# A nanobody against a tetracycline repressor-like C-terminal domain

This site posed a problem of mixed chemistry. On a bacterial tetracycline repressor-like C-terminal domain-containing protein, it combined nonpolar helix side chains, charged groups and loops with exposed backbone. A nanobody had to cover the greasy patches without stranding polar groups away from water. All structures and outcomes here were computed predictions, untested by experiment.

Target sequence: MIDHFSEVIGERFTGYLRDGRITPLERLNKLLGYYESAFKKSSATLGCPIGNLSLELADANEKLRKRLQAAVEGLIAQIEECLEEAKNIGQLPPGLNTADTARLIFHGLQGAIMHMKVAKNIEPLRVFRRYSNAYLMENQKINA

Starting nanobody: EVQLVESGGGLVQAGGSLRLSCVASGIDVSLLQITWYRQPPGNERDWVAIIFYERTGYADSVKGRFTVSRDNAKNTLYLQMNSLEPEDTATYYCWDFLFDIWGQGTLVTVSS

Backbone model:
């Protein structure tokens, strides 16, 4: 079950995030747009299986927790790779911490999906998309 | 409403030059983060050039030949295309990342 969901979601991320014909930031925009479109078609059943399973099962089984962690890190890594390419072509400032930003984007997407399920509308995702885009455009440096 | 309108397309001979314009309305162009795309006949869109704040970037196929710029006084972005080749024939679009807004496109035809 977990491996099936990880494969399906991983292929979705790859399909959007590695389209070399469009710029990296447009790839990310289209990935986030997928969740908006999917909600409009099936609002009552929209969810992230990896997010849902993480909340329900991470404390129940250490083997399942490790598999869920690996799946989550794999998805975050795909976002990070996309953000690195964006830096390389000049879409993002050279000082942006792409590892931390990829985590922030993934975590915010999970929160927006959860809130859309409860609110039964797409506004949480629209808010998240607007502010994540604004964040990416600011020349921010986050020092350790 | 934020809108983008491209112009300046036309027929040009190989080796020639052309400057495309992307006029912004409803917002200062200085706030836009623009990518130029092109769509060759019968093909999908490809990114060509970006201008995000002061940073510019170019696809390998156009480096050294194309230059993107911003003119805040005219609220306009430009794509200067030099040493044009028949492979540059396409409809050219400007796209803003923050608003996810496209222009209508302007056709460039490069004849051999």
């Amino acid at each position: 079950m977990i491996d099936h969901f990880s494969e399906v979601i991983g292929e979705r991320f790859t399909g959007y995030l590695r389209d070399g014909r469009i710029t990296p930031l447009e790839r990310l925009n289209k990935l986030l747009g997928y969740y908006e479109s999917a909600f409009k078609k099936s609002s009552a059943t929209l969810g992230c299986p990896i997010g849902n399973l993480s909340l329900e099962l991470a404390d129940a089984n250490e083997k399942l927790r490790k598999r869920l962690q690996a799946a989550v890190e794999g998805l975050i890594a795909q976002i990070e790779e996309c953000l690195e390419e964006a830096k390389n072509i000049g879409q993002l400032p050279p000082g942006l911490n792409t590892a931390d930003t990829a985590r922030l984007i993934f975590h915010g997407l999970q929160g927006a999906i959860m809130h859309m399920k409860v609110a039964k509308n797409i506004e949480p995702l629209r808010v998240f998309r607007r502010y994540s885009n604004a964040y990416l455009m600011e020349n921010q440096k986050i020092n350790a | 409403e934020v809108q983008l309108v491209e112009s300046g397309g036309g027929l040009v001979q190989a080796g020639g030059s052309l400057r495309l314009s992307c006029v912004a309305s409803g917002i200062d162009v200085s706030l836009l983060q623009i990518t130029w795309y092109r769509q060759p006949p019968g093909n999908e869109r490809d990114w060509v050039a970006i201008i995000f704040y002061e940073r510019t970037g170019y696809a390998d196929s156009v480096k050294g030949r194309f230059t993107v710029s911003r003119d805040n006084a005219k609220n306009t972005l430009y794509l200067q295309m030099n040493s044009l080749e028949p492979e540059d024939t396409a409809t050219y679009y400007c796209w803003d990342f923050l608003f996810d807004i496209w222009g209508q496109g302007t056709l460039v035809t490069v004849s051999s």

Numbering runs sequentially along each chain rather than following an antibody scheme. In each trial, a script swapped binder residues in the incumbent, the best design so far.

## CDR2 and its neighbours

Trial 1 was Thr56Ile, at a CDR2 position that only grazed target Ile89. With it in place, the binder was predicted to underperform the incumbent. Isoleucine still only grazed Ile89, while binder Arg55 gained a hydrogen bond to target Gln140 and binder Ile50 lost target Gln91. The extra nonpolar bulk apparently found nothing to cover.

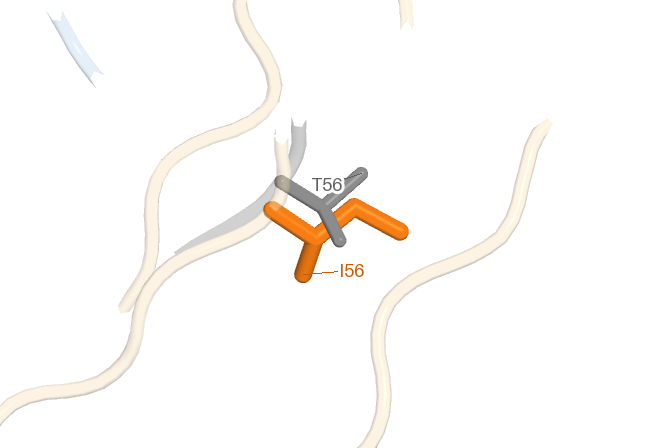
Thr56Ile, with the old side chain gray and the new one orange; target residues, blue in these close-ups, were too distant to draw. Dashes in these pictures mark polar contacts in a single prediction; a bond that most other predictions lack is treated as absent in the text.

Trial 2 combined Arg55Asn + Gly57Phe + Leu98Glu. Arg55 had hydrogen-bonded to the backbone of target Gly90 and Gln91, Gly57 had brushed target Ile89, and Leu98 in CDR3 had rested on target Met137. The predicted effect was much weaker binding. No reliable complex emerged, and lost reach, added bulk or a charge beside methionine could each have been responsible.

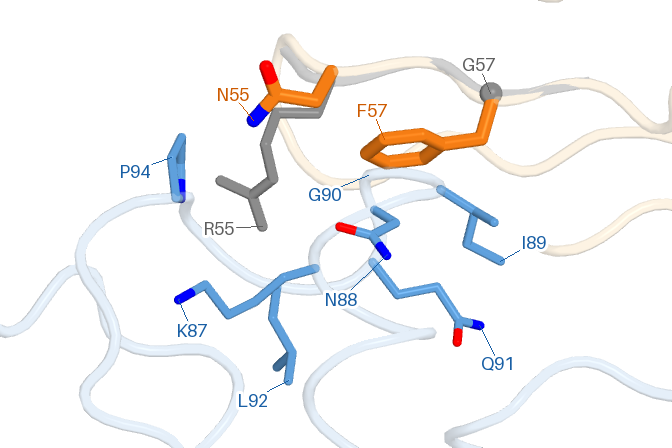
Arg55Asn and Gly57Phe laid onto the earlier pose, beside target Ile89 to Leu92.

Trial 3, Ile50Asp, replaced a CDR2 side chain lying against target Gly90 and Gln91. It was likely a major setback. The binder could not be placed with confidence, plausibly because burying a carboxylate against this loop cost too much.

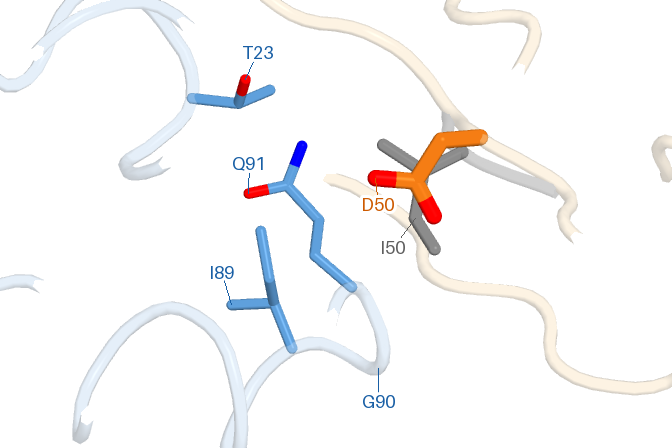
Ile50Asp laid onto the earlier pose, near target Ile89, Gly90 and Gln91.

Trial 4 was Ile50Leu + Tyr53Phe + Phe97Leu. Ile50 had covered the target loop, Tyr53 had touched target Met137 and hydrogen-bonded to its backbone, and Phe97 in CDR3 had spanned target Leu25, Asn133 and Met137. The model predicted greatly loosened binding. The docking was uncertain, so these conservative swaps were not tolerated together, though none could be singled out.

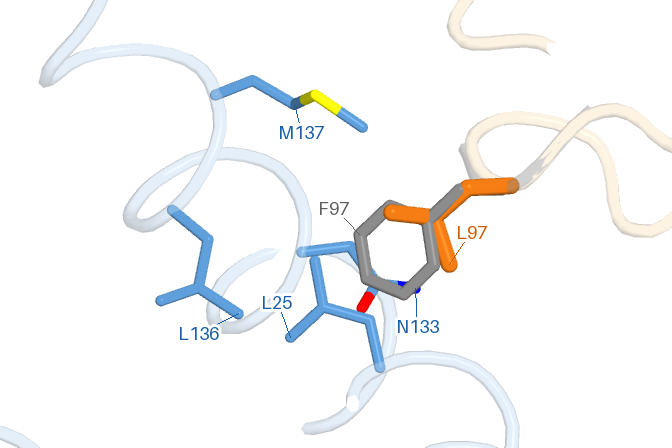
Phe97Leu among target Leu25, Asn133 and Met137.

Trial 5 joined Phe52Pro + Arg55Leu + Asp100Ser. Phe52 in CDR2 had bridged target Leu25, Gln91 and Met137, Arg55 had bonded to the loop backbone, and Asp100 in CDR3 had skimmed target Asn29. This binder was predicted to fall far short of the incumbent. It had no dependable placement, perhaps because an aromatic ring and a hydrogen-bond donor went at once.

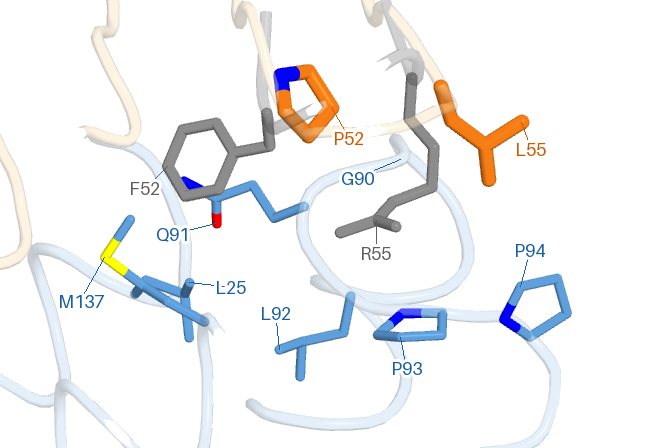
Arg55Leu and Phe52Pro near target Leu25, Gly90 to Pro94, and Met137.

Trial 6, Phe52Ile, changed only the ring between target Leu25, Gln91 and Met137. Binding was expected to become much weaker. The model settled on no convincing arrangement, suggesting that a shorter, branched side chain could not substitute for the flat ring.

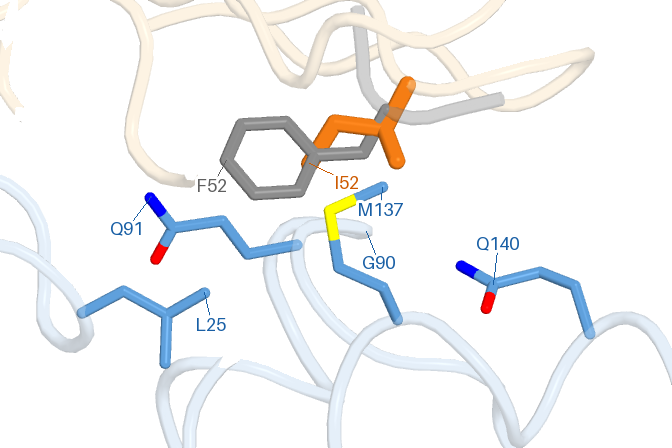
Phe52Ile near target Leu25, Gln91 and Met137.

## The target loop around Gly90

Trial 7 was Ile50Gln, again at the residue covering target Gly90 and Gln91. It was likely a large step backward. Glutamine kept Gln91 and hydrogen-bonded to the backbone of target Ile89, and binder Gln33 and Phe97 gained contacts. However, binder Arg55 lost target Leu92 and its bond to the Gln91 backbone, and binder Tyr53 no longer rested on target Met137. The new bonds seemingly did not repay that disturbance.

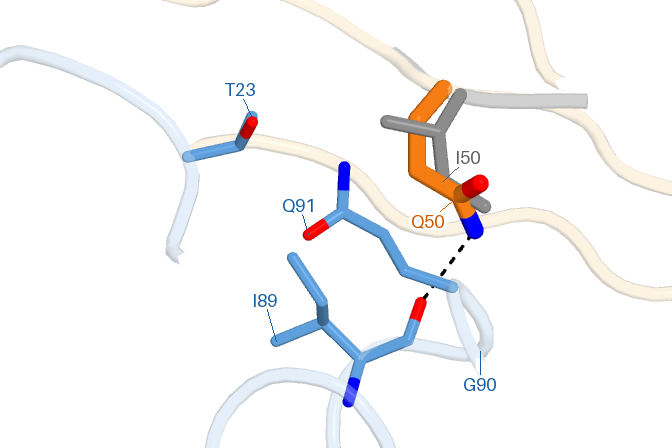
Ile50Gln beside target Ile89, Gly90 and Gln91.

Trial 8 combined Phe52Ser + Arg55Leu + Phe97Ser. Both rings had touched target Leu25 and Met137, and the arginine had followed the loop. The prediction pointed to far looser binding. It gave no trustworthy complex, consistent with losing much of the nonpolar surface along with the arginine's hydrogen bonds.

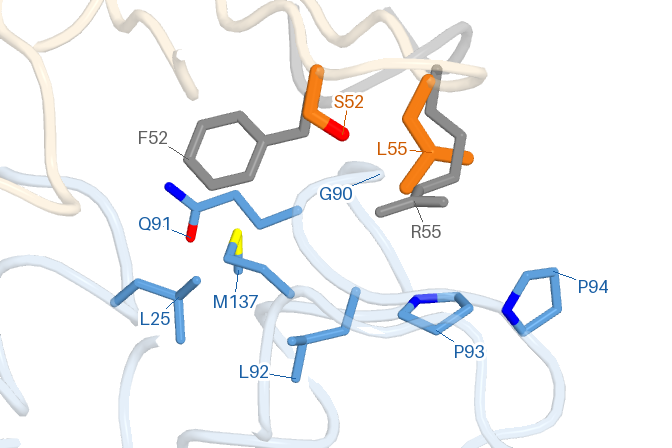
Arg55Leu and Phe52Ser laid onto the earlier pose, near target Leu25, Gln91 and Met137.

Trial 9, Arg55Ala, trimmed the side chain that bonded to the backbone of target Gly90 and Gln91 and lay along Leu92 and Pro93. The binder was predicted to underperform the incumbent badly. Its position became uncertain, which implicated the arginine as an anchor.

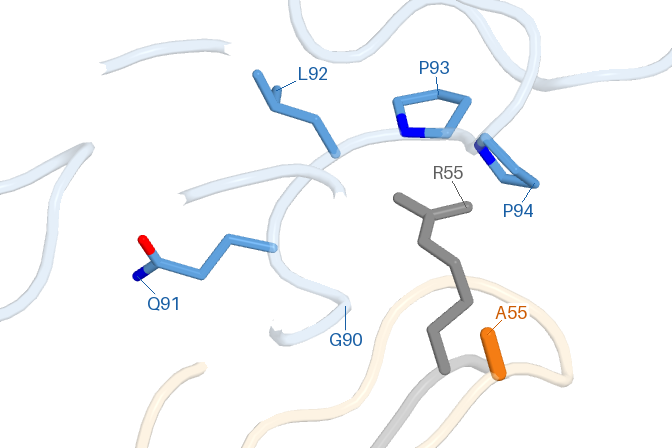
Arg55Ala beside target Gly90 to Pro94.

Trial 10 was Phe52Tyr + Arg55Ile + Gly57Ala, at residues that had touched target Gln91 and Met137, the loop backbone, and Ile89, respectively. The computed effect was a steep loss of binding. No clear binding mode was found. Losing the arginine could have sufficed, so tyrosine and alanine remained unjudged.

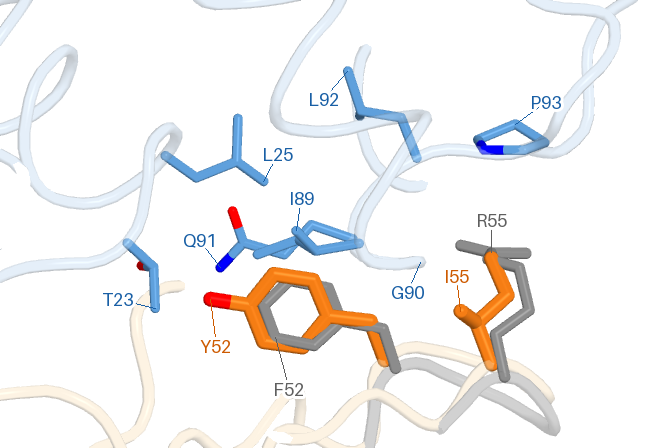
Arg55Ile and Phe52Tyr laid onto the earlier pose, near target Leu25 and Ile89 to Pro93.

Trial 11, Arg55Gln, put an amide where the arginine had bonded to target Gly90 and Gln91. It was likely a severe setback. The docking was again unreliable. Polarity alone seemed insufficient, probably because the loop's carbonyls suited arginine's length, charge and multiple donors.

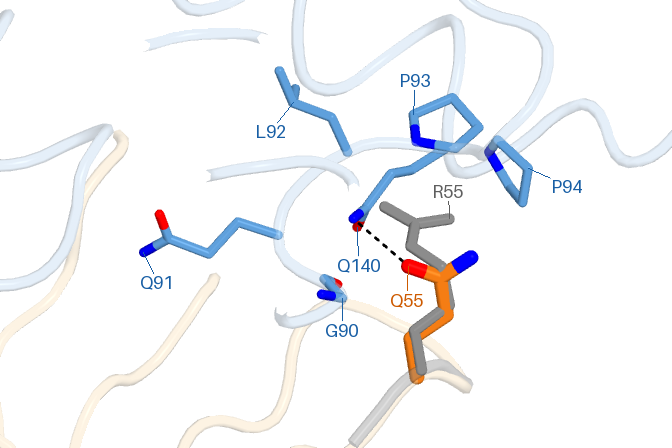
Arg55Gln near target Gly90 to Pro94 and Gln140.

## The aromatic residues facing the helices

Trial 12 was Trp95Tyr, at a CDR3 residue resting against target Glu26. The modelled complex suggested tighter binding. Tyrosine kept that contact, and binder Phe97 gained target Glu26 and Asn29. The smaller ring may have let CDR3 settle closer to the helix. This design became the incumbent.

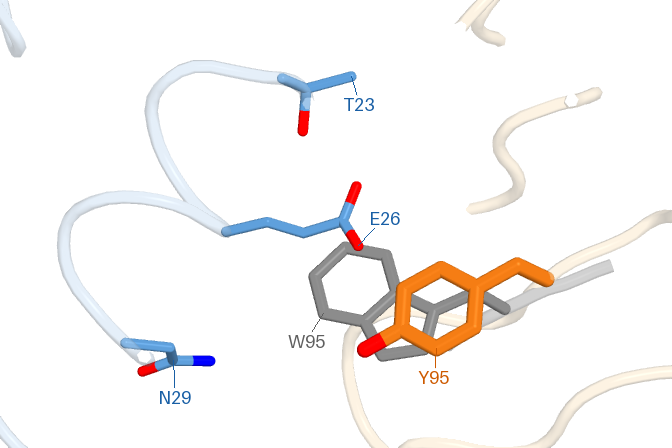
Trp95Tyr near target Thr23, Glu26 and Asn29.

Trial 13, Phe52Leu, replaced a ring that now touched target Gln91 and Met137. The binder was predicted to trail the incumbent by a wide margin. Leucine kept Met137 and reached target Gln140 but lost Gln91, while binder Arg55 lost its bond to the Gln91 backbone. As with isoleucine, an aliphatic side chain apparently could not bridge helix and loop.

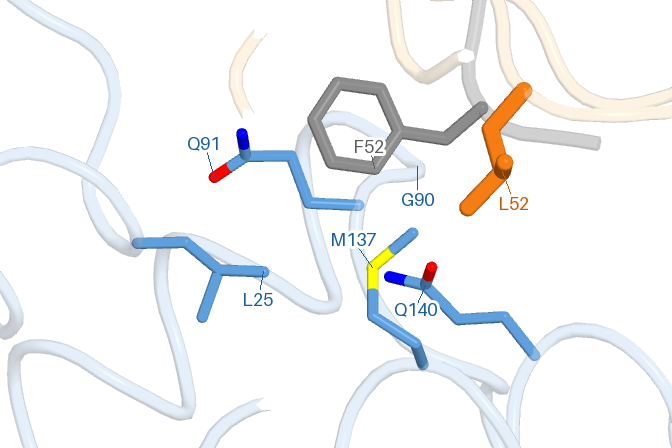
Phe52Leu near target Gln91, Met137 and Gln140.

Trial 14 joined Ile50Asp + Tyr53Trp + Phe97Asn. Ile50 had covered the loop, Tyr53 had touched target Met137, Gln140 and Lys141, and Phe97 had met target Leu25, Glu26, Asn29 and Asn133. The expected result was much weaker binding. The model could not seat the binder securely, and since Ile50Asp had done that alone, little could be learned about its companions.

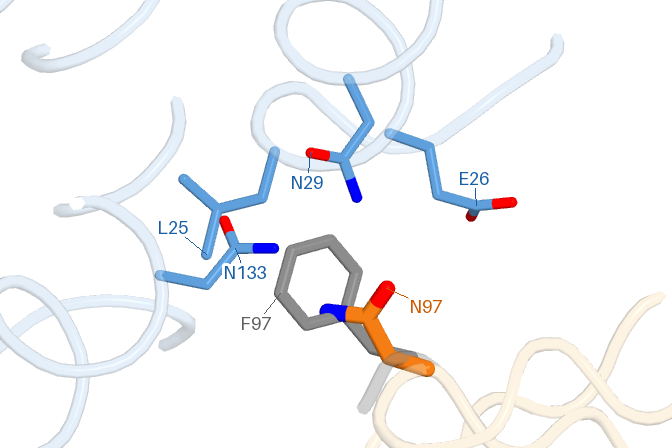
Phe97Asn laid onto the earlier pose, among target Leu25, Glu26, Asn29 and Asn133.

## The rim around target Met137

Trial 15 was Gln33Val + Gly57Tyr + Leu98Met. Gln33 in CDR1 and Leu98 had both touched target Met137, and Gly57 had brushed target Ile89. The set was likely a heavy setback. No credible complex resulted. Tyrosine may have crowded the loop, but no variant tested that separately.

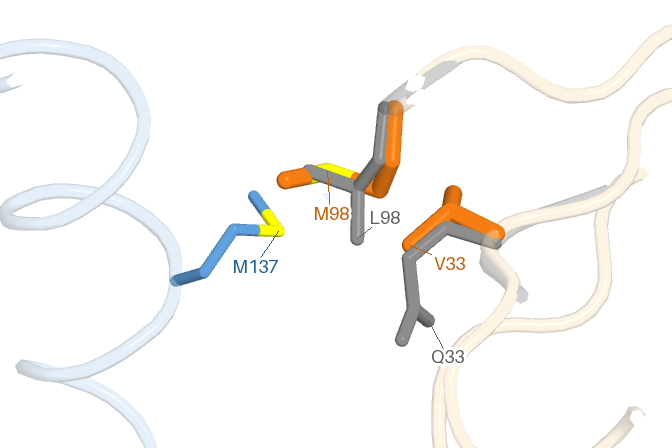
Leu98Met and Gln33Val laid onto the earlier pose, by target Met137.

Trial 16 combined Tyr53Arg + Tyr95Asp + Leu98Ile. Tyr53 had lain along target Met137, Gln140 and Lys141, Tyr95 against Glu26, and Leu98 against Met137. The modelled complex suggested much looser binding. Ile98 kept Met137, but Arg53 only skimmed target Met137 and Glu138, and Asp95 made no lasting contact. Binder Tyr37 lost its hydrogen bonds to target Thr23 and Glu26, and binder Arg45 approached the like-charged target Lys30. Repulsion between Asp95 and Glu26 was one plausible cause.

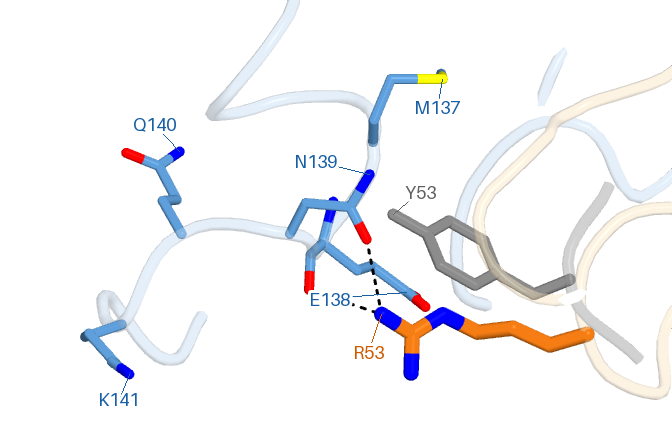
Tyr53Arg beside target Met137 to Lys141.

Trial 17 was Arg55Leu + Thr56Val + Leu98Ile. Arg55 had bonded to the loop backbone and target Gln140, Thr56 had grazed target Ile89, and Leu98 had touched target Met137. The binder was predicted to do far worse than the incumbent. Its placement was doubtful, as in every variant lacking the arginine.

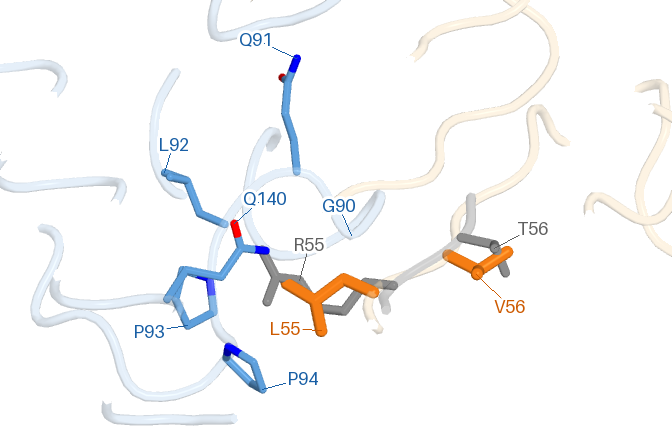
Arg55Leu and Thr56Val near target Gly90 to Pro94 and Gln140.

Trial 18 joined Gln33Asn + Tyr53Lys + Leu98Ile, at three positions that all touched target Met137. The predicted effect was stronger binding. Asn33 kept Met137, Lys53 lay against target Glu138, and Ile98 reached target Asn133 as well as Met137. Binder Arg55 added a bond to the target Leu92 backbone, though binder Tyr37 lost its bond to target Thr23 and binder Phe97 lost Asn133. Lysine may have suited the acidic neighbour, but no single swap could be credited. All three were carried forward.

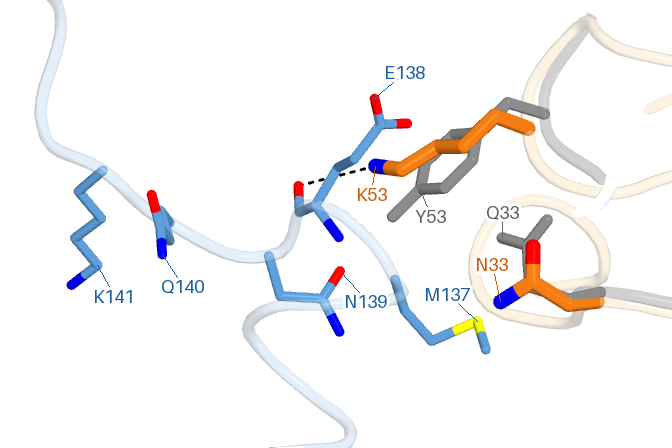
Tyr53Lys and Gln33Asn near target Met137 to Lys141.

## What the target wanted from a binder

The best design carried Gln33Asn + Tyr53Lys + Trp95Tyr + Leu98Ile. It was predicted to bind far better than the start, with a confidently modelled interface.

Final sequence: EVQLVESGGGLVQAGGSLRLSCVASGIDVSLLNITWYRQPPGNERDWVAIIFKERTGYADSVKGRFTVSRDNAKNTLYLQMNSLEPEDTATYYCYDFIFDIWGQGTLVTVSS

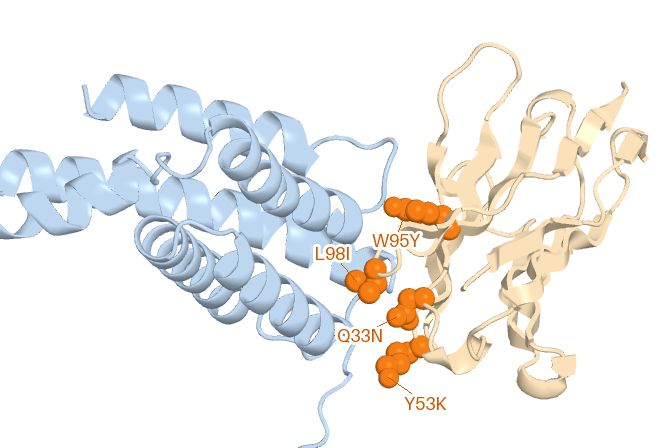
The final complex, with the target pale blue, the binder pale orange and the changed side chains as orange spheres.

The predictions favored three CDR2 anchors. Arg55 donated hydrogen bonds to the backbone of target Gly90, Gln91 and Leu92 and formed a salt bridge with Glu138. Ile50 gave the loop a nonpolar cover, and Phe52 bridged target Gln91 and Met137 with a flat ring.

At target Glu26 they favored tyrosine over tryptophan in binder position 95, with Phe97 alongside. Asn33, Lys53 and Ile98 were supported as a set around target Met137 and Glu138. The binder's framework also contributed, although never varied: Tyr37 bonded to target Glu26, Glu44 paired with target Arg21, and Trp47 covered target Ile22, Thr23 and Ile89.

The predictions argued against shortening Arg55, making position 50 polar, replacing Phe52 with an aliphatic residue, or putting isoleucine at 56. Less certainly, they disfavored an acid facing target Glu26.